Editing an antibody Fv against a DUF1330 protein

The surface this binder covers, on a DUF1330 domain-containing protein from Pseudomonadota, is built mainly from a loop and helix near the amino terminus and a turn between helices much later in the chain. It mixes hydrophobic side chains with polar and charged ones.

Target sequence: MENLLQPTGDQVRAFRNRQSGEPIAMLNLLKFKSHATYEDGRDSSLSGREAYALYAKNFREIMEPEGVTILYSGDVRGLLIGHGDDLWDAVALIRYPNTQVMLDMLRNEAYQAAQHHRAAGLEGQLLVECGEGFGF

Starting Fv: VH: QVKLVESGGGVVQPGRSLRLSCEASGFTLLYFDMHWVRQAPGKGLEWVAVIKVEEDKKYYADSVKGRFTISRDNSKNTVFMQMDSLRAEDTAVYYCHRMNDNKGKLYDYWGQGTLVTVSS VL: DIQMTQSPSTLSASVGDRVTITCRASQSIDDYLAWYQQKAGKAPKLLIYKASNLESGVPSRFSGSGSETDFTLTISSLQPDDVATYYCQQYYSSTLTFGQGTKVEIK

Co-folded model of the target and the binder:
Amino acid sequence: MENLLQPTGDQVRAFRNRQSGEPIAMLNLLKFKSHATYEDGRDSSLSGREAYALYAKNFREIMEPEGVTILYSGDVRGLLIGHGDDLWDAVALIRYPNTQVMLDMLRNEAYQAAQHHRAAGLEGQLLVECGEGFGF
Amino acid sequence: QVKLVESGGGVVQPGRSLRLSCEASGFTLLYFDMHWVRQAPGKGLEWVAVIKVEEDKKYYADSVKGRFTISRDNSKNTVFMQMDSLRAEDTAVYYCHRMNDNKGKLYDYWGQGTLVTVSS
Amino acid sequence: DIQMTQSPSTLSASVGDRVTITCRASQSIDDYLAWYQQKAGKAPKLLIYKASNLESGVPSRFSGSGSETDFTLTISSLQPDDVATYYCQQYYSSTLTFGQGTKVEIK
């Protein structure tokens, strides 16, 4: 699996085409840089995680009023079952009332203005779409 | 900060081709409609082309349809315009332009433009 | 395409005069109308969006009105800094179209 920073056009089209009006849960599997590296070249003493936290604060301020909920976030501590090197550093599970709320977020000017913090802090991620509810 | 930077302009003979680039920063290009607008020397603004978010739908002004192709590379955060079969009337400053109507507020950004001169 | 007919083409007025520029759309565009100011050698600058909303940082002497097909940009008291070419633009459709422009000059 390859951690990336942005979806492809095909992934966005598939995401848009799957929408049903029902809530979705978005699973973020996050890998942070050791140190923040900003595209504008600014000096920063922030870790990657600390820079990502600035982005996450902005995300909460913008999206919680739109009905978005952080269901869980926490550090990855290790594997209990399975094998693998190079685990993610953190997990965040975010509930959106529907797909359109997330699509609107991606075009939100204030959200986009904070993306430089995300890019500075994040080495890469998987972002996994899940349906709402307990599937078992 | 949103920033749009055009490049690839120059002097070419009629019938030749050029490729314009617009490098975006301060936002993720994938999520926005992107436009090219041109202005011939001493003339008004003329819309040229759009590439839309939805399925990369593309629309062109009649004056360029069949000759110009808009495209984008999201990994480079860059919009392109391939200009084939250039004519003297294509001489203009070409601007990269982003518009976004976000909850009733219009967010509007322009590059500084790149000059294309088509002359024999 | 939606055609935008702008008038006058050139306008000459004195400092302090009230200046009016009109724009007519070939079909209803609701209020999806923007006004731009362009000074020589520069990219256009947004003044008014949604027919009547003043962009942040634009002097209050600028105002816009109209809906559907008939729109007006007004400068209540012309200043030397307002010498420029002004354009209306519809953004009702994806094929953005501009008026022909109005060059505003000081007598």
């Amino acid at each position: 699996m390859e951690n990336l920073l942005q979806p492809t056009g095909d992934q966005v089209r598939a995401f848009r085409n799957r929408q049903s009006g029902e809530p979705i849960a978005m699973l973020n599997l996050l890998k942070f840089k050791s140190h923040a590296t900003y595209e504008d070249g600014r000096d920063s003493s922030l870790s990657g995680r600390e820079a990502y936290a600035l982005y996450a604060k902005n995300f909460r301020e913008i999206m919680e009023p739109e009905g978005v909920t952080i269901l869980y976030s926490g550090d990855v501590r290790g594997l209990l079952i399975g094998h693998g090197d190079d685990l993610w550093d953190a997990v965040a599970l975010i509930r959106y009332p529907n797909t359109q709320v997330m699509l609107d977020m991606l075009r939100n000017e204030a959200y986009q203005a904070a993306q430089h913090h995300r890019a500075a802090g994040l080495e890469g991620q998987l972002l996994v779409e899940c349906g709402e509810g307990f599937g078992f | 900060q949103v920033k749009l930077v055009e490049s690839g302009g120059g002097v070419v003979q009629p019938g030749r081709s050029l490729r314009l680039s617009c490098e975006a920063s301060g936002f993720t290009l994938l999520y926005f409609d992107m436009h090219w607008v041109r202005q011939a020397p001493g003339k008004g603004l003329e819309w040229v082309a759009v590439i839309k978010v939805e399925e990369d739908k593309k629309y062109y002004a009649d004056s360029v349809k069949g000759r110009f192709t808009i495209s984008r590379d999201n990994s480079k955060n860059t919009v392109f315009m391939q200009m084939d079969s250039l004519r003297a009337e294509d001489t203009a400053v070409y601007y990269c332009h982003r518009m976004n109507d976000n909850k009733g507020k219009l967010y509007d950004y322009w590059g500084q433009g790149t000059l294309v001169t088509v002359s024999s | 395409d939606i055609q935008m007919t702008q008038s006058p083409s050139t306008l000459s007025a004195s400092v302090g005069d009230r200046v009016t520029i009109t724009c007519r759309a070939s079909q209803s565009i609701d209020d999806y109308l923007a006004w731009y100011q362009q000074k020589a050698g520069k990219a256009p600058k947004l003044l008014i969006y949604k027919a009547s909303n003043l962009e942040s940082g634009v002097p209050s002497r600028f105002s816009g009105s109209g809906s559907e097909t008939d729109f007006t940009l007004t400068i209540s008291s012309l200043q030397p800094d307002d010498v420029a070419t002004y354009y209306c633009q519809q953004y009702y459709s994806s094929t953005l179209t501009f008026g022909q422009g109005t060059k505003v000059e000081i007598k």

Every structure and every effect on binding described here comes from computation, and none has been measured. Numbering runs sequentially along each chain. Binder residues are marked VH or VL, and unmarked residues belong to the target. The starting Fv, which makes its contacts through the VH loops, is the first lead.

1. The first round makes VH Y31W in CDR-H1, where the tyrosine packs against target Pro7 and Leu106. The edit is predicted to leave binding about as it is, so the lead is unchanged. Tryptophan keeps those contacts, reaches Val12 and adds a backbone hydrogen bond to Arg107. The patch seems to accept a larger ring without rewarding it.

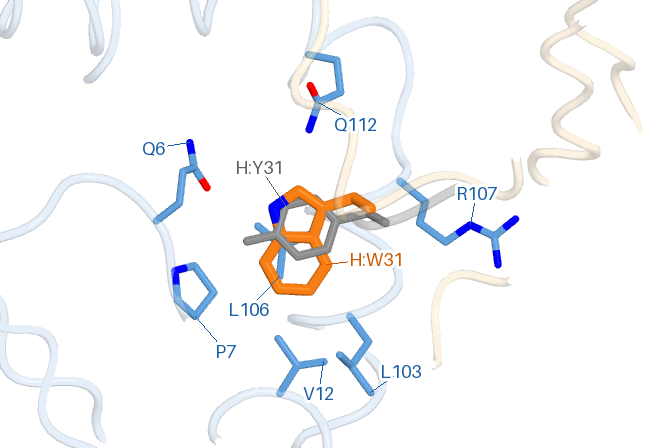
VH Y31W near target Pro7, Val12, Leu106 and Arg107, with the old side chain gray, the new one orange and target residues blue. These views use one predicted model apiece and draw its polar contacts as dashes; the description keeps to bonds found in a majority of the models.

2. VH F32Y adds a hydroxyl to a CDR-H1 ring that lies against Arg107 and Gln112. Relative to the current lead, the prediction is far worse. No reliable pose emerges, so the cause is uncertain, but the ring's tip may lack room or a partner for a polar group.

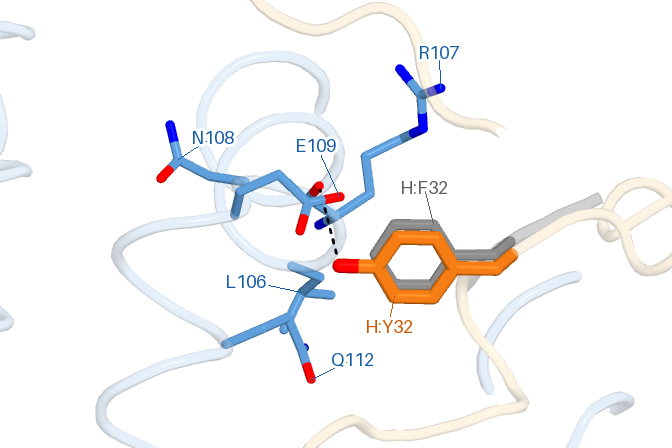
VH F32Y with target Arg107, Asn108, Glu109 and Gln112.

3. VH L30I/E55P/N100W spans all three heavy-chain loops. VH Leu30 touches Pro7 and Val12, VH Glu55 lies against Arg13, and VH Asn100 hydrogen-bonds to Arg107 and Glu109. The resulting binder is predicted to grip far less firmly. It cannot be placed with confidence, and although trading a small hydrogen-bonding amide for tryptophan looks costly, no single edit can be blamed.

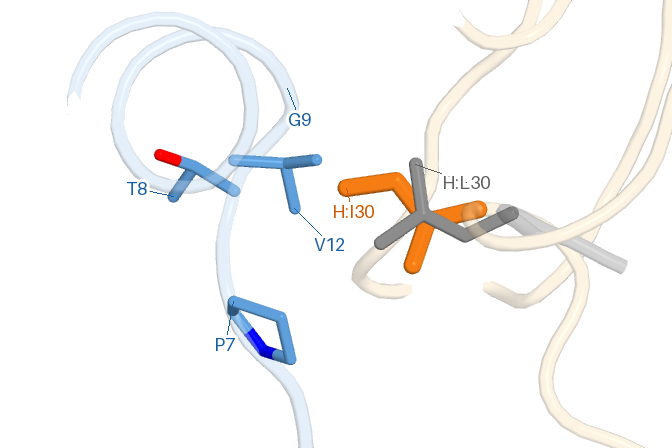
VH L30I with target Pro7, Thr8, Gly9 and Val12.

4. VH Y31S removes the ring that spans Pro7 and Leu106. The edit is predicted to weaken binding. Serine still touches Leu106 and hydrogen-bonds to its backbone, but loses Pro7. Since tryptophan is tolerated, this position probably needs enough bulk to bridge the two target segments.

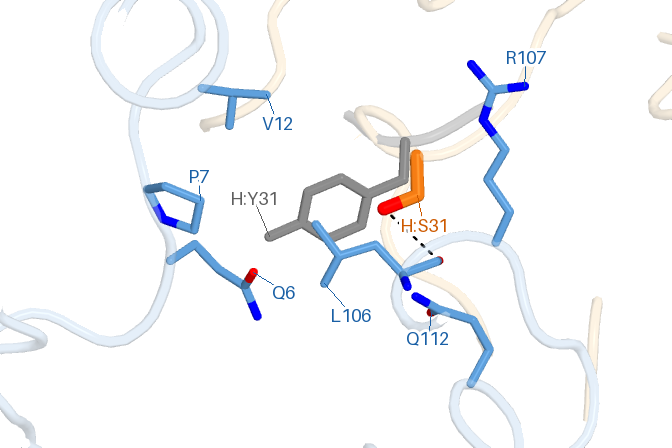
VH Y31S with target Pro7, Val12 and Leu106.

5. VH L30Y puts an aromatic ring in place of the leucine resting on Pro7 and Val12. The computed result is worse than the current lead. Tyrosine keeps Val12, packs against Gly9 and hydrogen-bonds to its backbone, but leaves Pro7. The new polar contact apparently cannot replace packing on the proline.

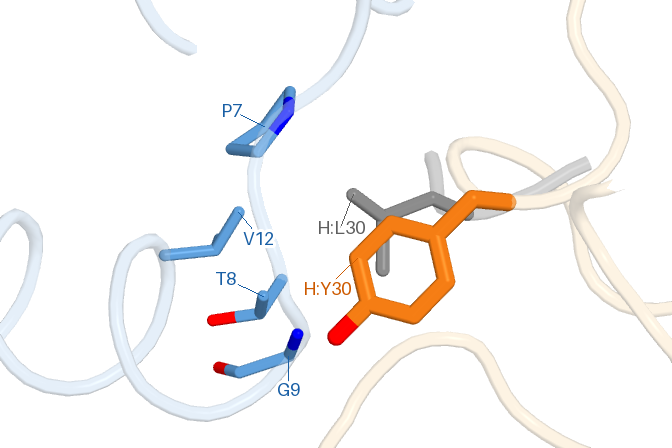
VH L30Y with target Pro7, Gly9 and Val12.

6. VH N102Q lengthens a CDR-H3 residue that touches Glu109 and hydrogen-bonds to its backbone. This yields a binder predicted to grip more firmly, and it becomes the current lead. Glutamine preserves the backbone bond and now packs against Asn108. Its extra methylene probably lets the same amide chemistry fit the target's turn more comfortably.

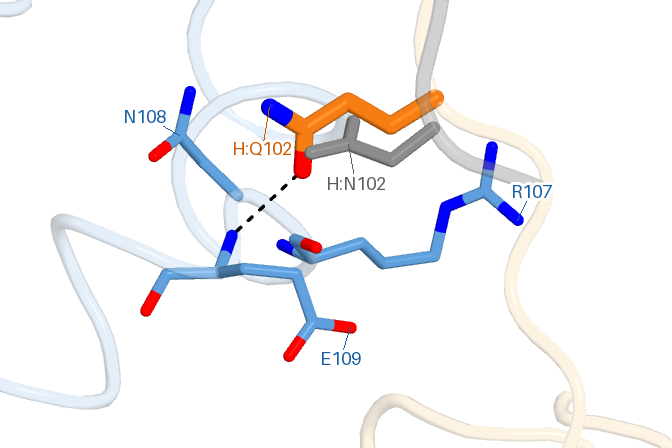
VH N102Q with target Arg107, Asn108 and Glu109.

7. VH Y31M/R98L/Y109R replaces the ring on Pro7 and Leu106, the CDR-H3 arginine that forms a salt bridge with Glu109, and a tyrosine that only grazes that glutamate. Predicted binding weakens sharply. No dependable pose is found. Losing the salt bridge is a plausible cause, though this round cannot separate the edits.

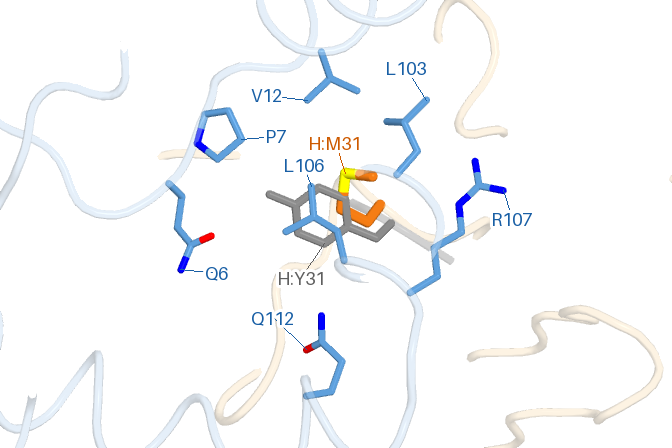
VH Y31M with target Pro7, Val12 and Leu106.

8. VH L30M/N100R/Q102N alters the leucine on Pro7 and Val12, the asparagine bonded to Glu109 and the Arg107 backbone, and the glutamine on Asn108. Against the current lead, the prediction is far worse. VH Met30 keeps the leucine's contacts, and VH Tyr31 gains a backbone bond to Arg107. VH Arg100 retains the bond to the Arg107 backbone but loses Glu109 and brings like charges together, while VH Asn102 has no steady contact. The CDR-H3 edits are therefore the likelier culprits.

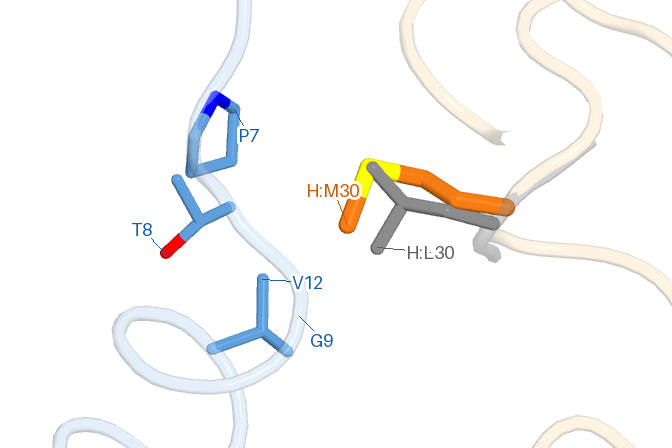
VH L30M with target Pro7, Thr8, Gly9 and Val12.

9. VH E54D shortens a CDR-H2 acid that has no lasting contact with the target. The variant is expected to grip about as firmly as the current lead, which stays in place. Aspartate finds no partner either, consistent with the neutral outcome, although VH Leu30 picks up a contact with Thr8.

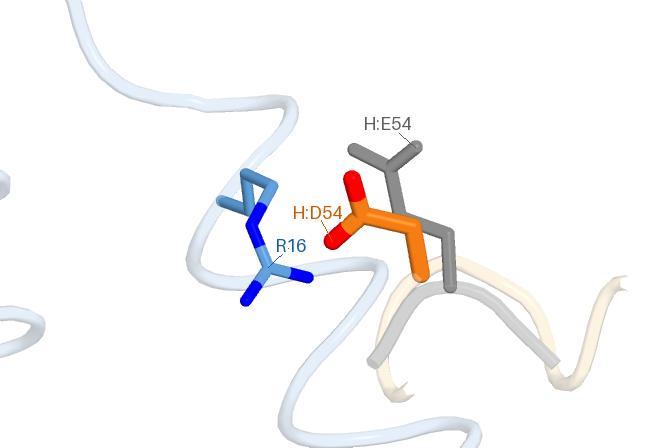
VH E54D with target Arg16.

10. VH F27W enlarges the CDR-H1 ring that packs against Gln112. The edit is predicted to weaken binding. Tryptophan hardly reaches Gln112, and neighboring VH Thr28 loses a hydrogen bond to that residue. The larger ring may shift this part of the loop.

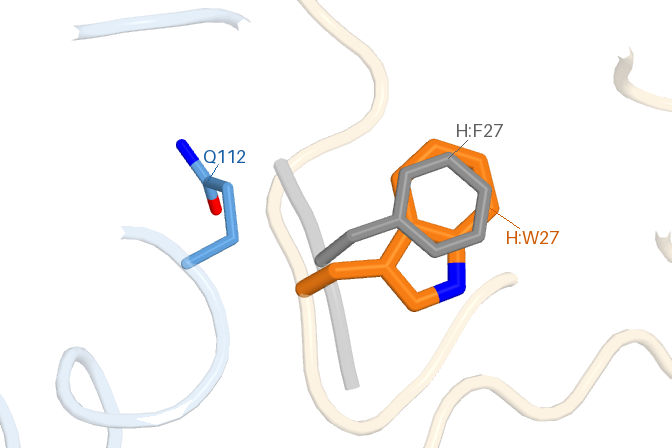
VH F27W with target Gln112.

11. VH L30M/Y31R/R98Y changes the residues covering Pro7, Val12 and Leu106, along with the salt-bridge partner of Glu109. The modelled outcome is far worse than the current lead. There is no trustworthy pose to inspect. Placing a charge on a hydrophobic patch and removing one from an ion pair could each contribute.

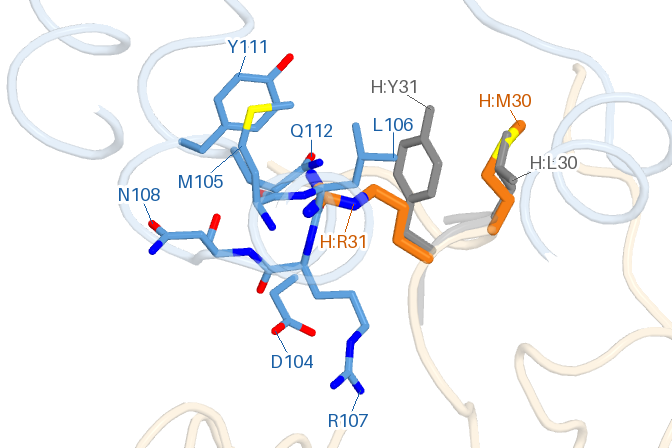
VH Y31R and L30M laid onto the earlier design's pose, with target Leu106, Arg107 and Gln112.

12. VH R98S changes only the arginine paired with Glu109. It yields a binder predicted to grip far less firmly, with no convincing placement on the target. Serine has neither the charge nor the reach for the salt bridge. Losing this arginine alone could thus account for the outcomes of rounds 7 and 11.

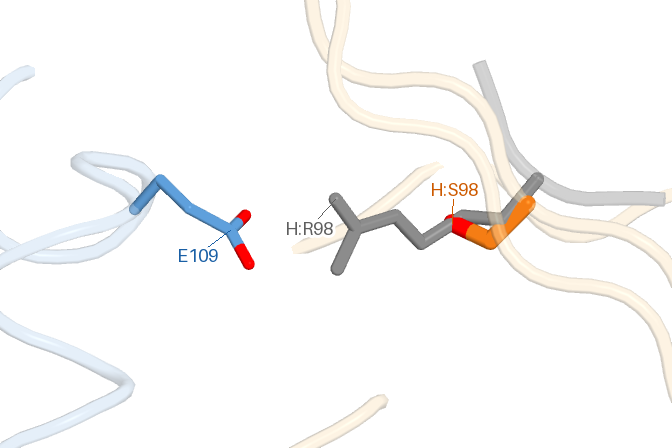
VH R98S with target Glu109.

13. VH F27L exchanges the ring on Gln112 for a smaller aliphatic side chain. Predicted binding weakens. Like tryptophan, leucine barely meets Gln112. With both a larger and a smaller residue faring worse, phenylalanine's particular shape seems to matter.

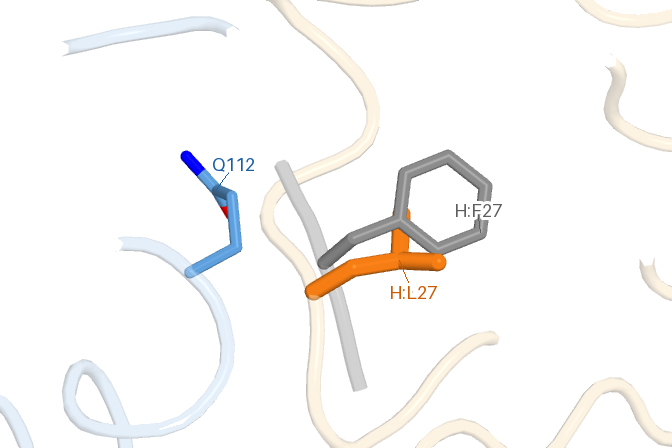
VH F27L with target Gln112.

14. VH Y31W again replaces the tyrosine on Pro7 and Leu106, now in the presence of VH Gln102. The prediction is roughly equivalent to the current lead, and tyrosine is retained. Tryptophan once more adds Val12, this time without the bond to Arg107. Extra contact does not necessarily improve a design.

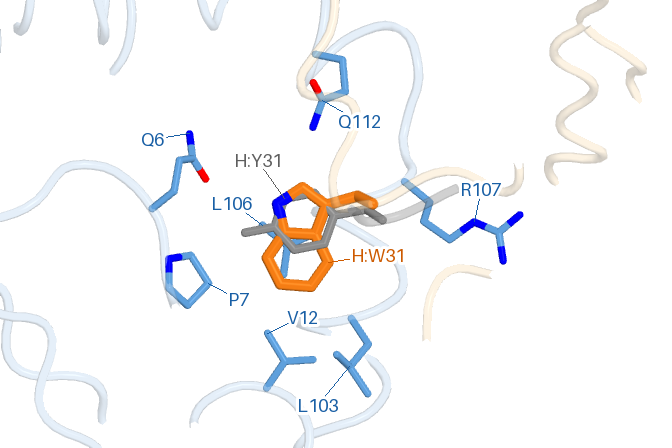
VH Y31W with target Pro7, Val12, Leu106 and Arg107.

15. VH R98K substitutes another base for the arginine paired with Glu109. This binder is predicted to grip less firmly, though the loss is smaller than with serine. The salt bridge survives. Charge probably supplies part of what is needed, with arginine's longer reach and flat, hydrogen-bonding guanidinium group supplying more.

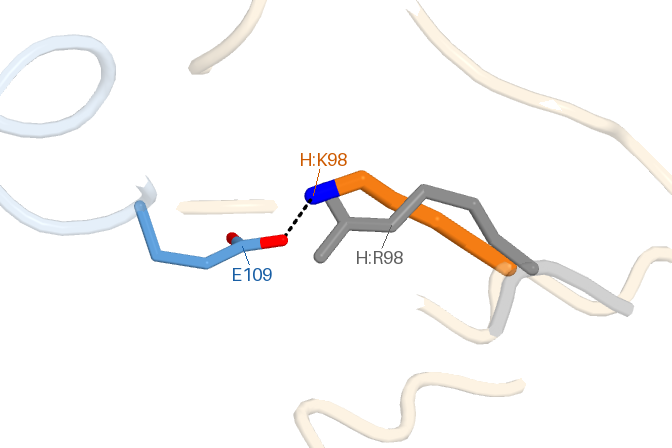
VH R98K with target Glu109.

16. VH L30M/E54D/D56Y changes the leucine on Pro7 and Val12 and two CDR-H2 acids that make no steady contact. The combination is predicted to strengthen binding and becomes the current lead. VH Met30 keeps Pro7 but gives up Val12, VH Asp54 forms a salt bridge with Arg13, and VH Tyr56 packs against that same arginine. An acid and an aromatic ring are complementary partners for a guanidinium group. Since E54D alone is neutral in round 9, it may need the accompanying edits, but their individual shares are unresolved.

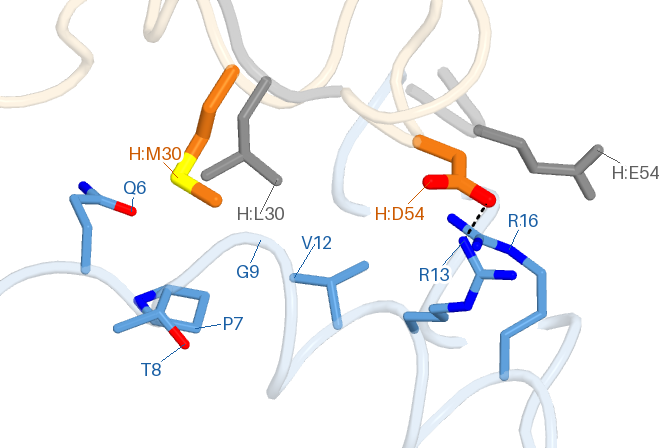
VH L30M and E54D with target Pro7, Val12, Arg13 and Arg16.

The best design overall is the round 16 lead, carrying VH L30M/E54D/D56Y/N102Q with VL unchanged. Its predicted binding is far better than that of the starting Fv, although confidence in the modelled interface is only moderate.

Final Fv: VH: QVKLVESGGGVVQPGRSLRLSCEASGFTLMYFDMHWVRQAPGKGLEWVAVIKVDEYKKYYADSVKGRFTISRDNSKNTVFMQMDSLRAEDTAVYYCHRMNDQKGKLYDYWGQGTLVTVSS VL: DIQMTQSPSTLSASVGDRVTITCRASQSIDDYLAWYQQKAGKAPKLLIYKASNLESGVPSRFSGSGSETDFTLTISSLQPDDVATYYCQQYYSSTLTFGQGTKVEIK

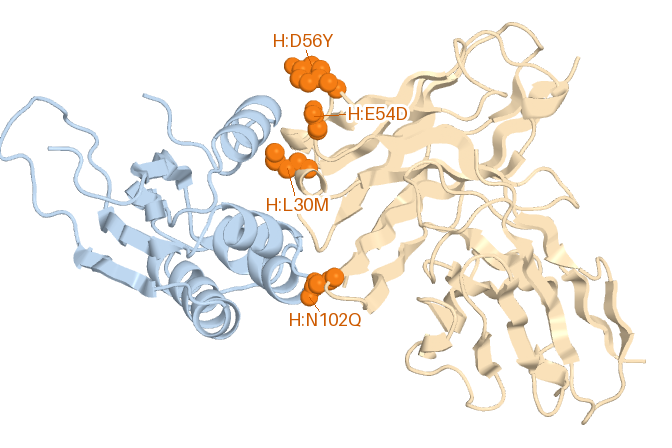
The whole final complex, with the target pale blue, the binder pale orange and side chains that differ from the start shown as orange spheres.

Around target Arg107, Asn108 and Glu109, the predictions favor arginine at VH 98 for the salt bridge and glutamine at VH 102 for backbone bonding and packing. Asparagine at VH 100 also suits this turn, although its replacements appear only alongside other edits. Near Gln112, phenylalanine is preferred at both VH 27 and VH 32.

On the hydrophobic patch of Pro7 and Leu106, the predictions favor a large aromatic residue at VH 31 and leucine or methionine at VH 30. Arg13 appears well served by aspartate at VH 54 together with tyrosine at VH 56. VH Thr28 on Gln6 and Gln112, VH Lys103 paired with Glu66, and VH Tyr107 on Glu109 complete the modelled interface but remain untested.

The predictions argue most strongly against replacing VH Arg98 with an uncharged residue or adding a hydroxyl to VH Phe32. They also disfavor lysine at VH 98, resizing VH Phe27, shrinking VH 31 to serine, putting tyrosine at VH 30 and, more tentatively, placing a positive charge at VH 100 beside Arg107.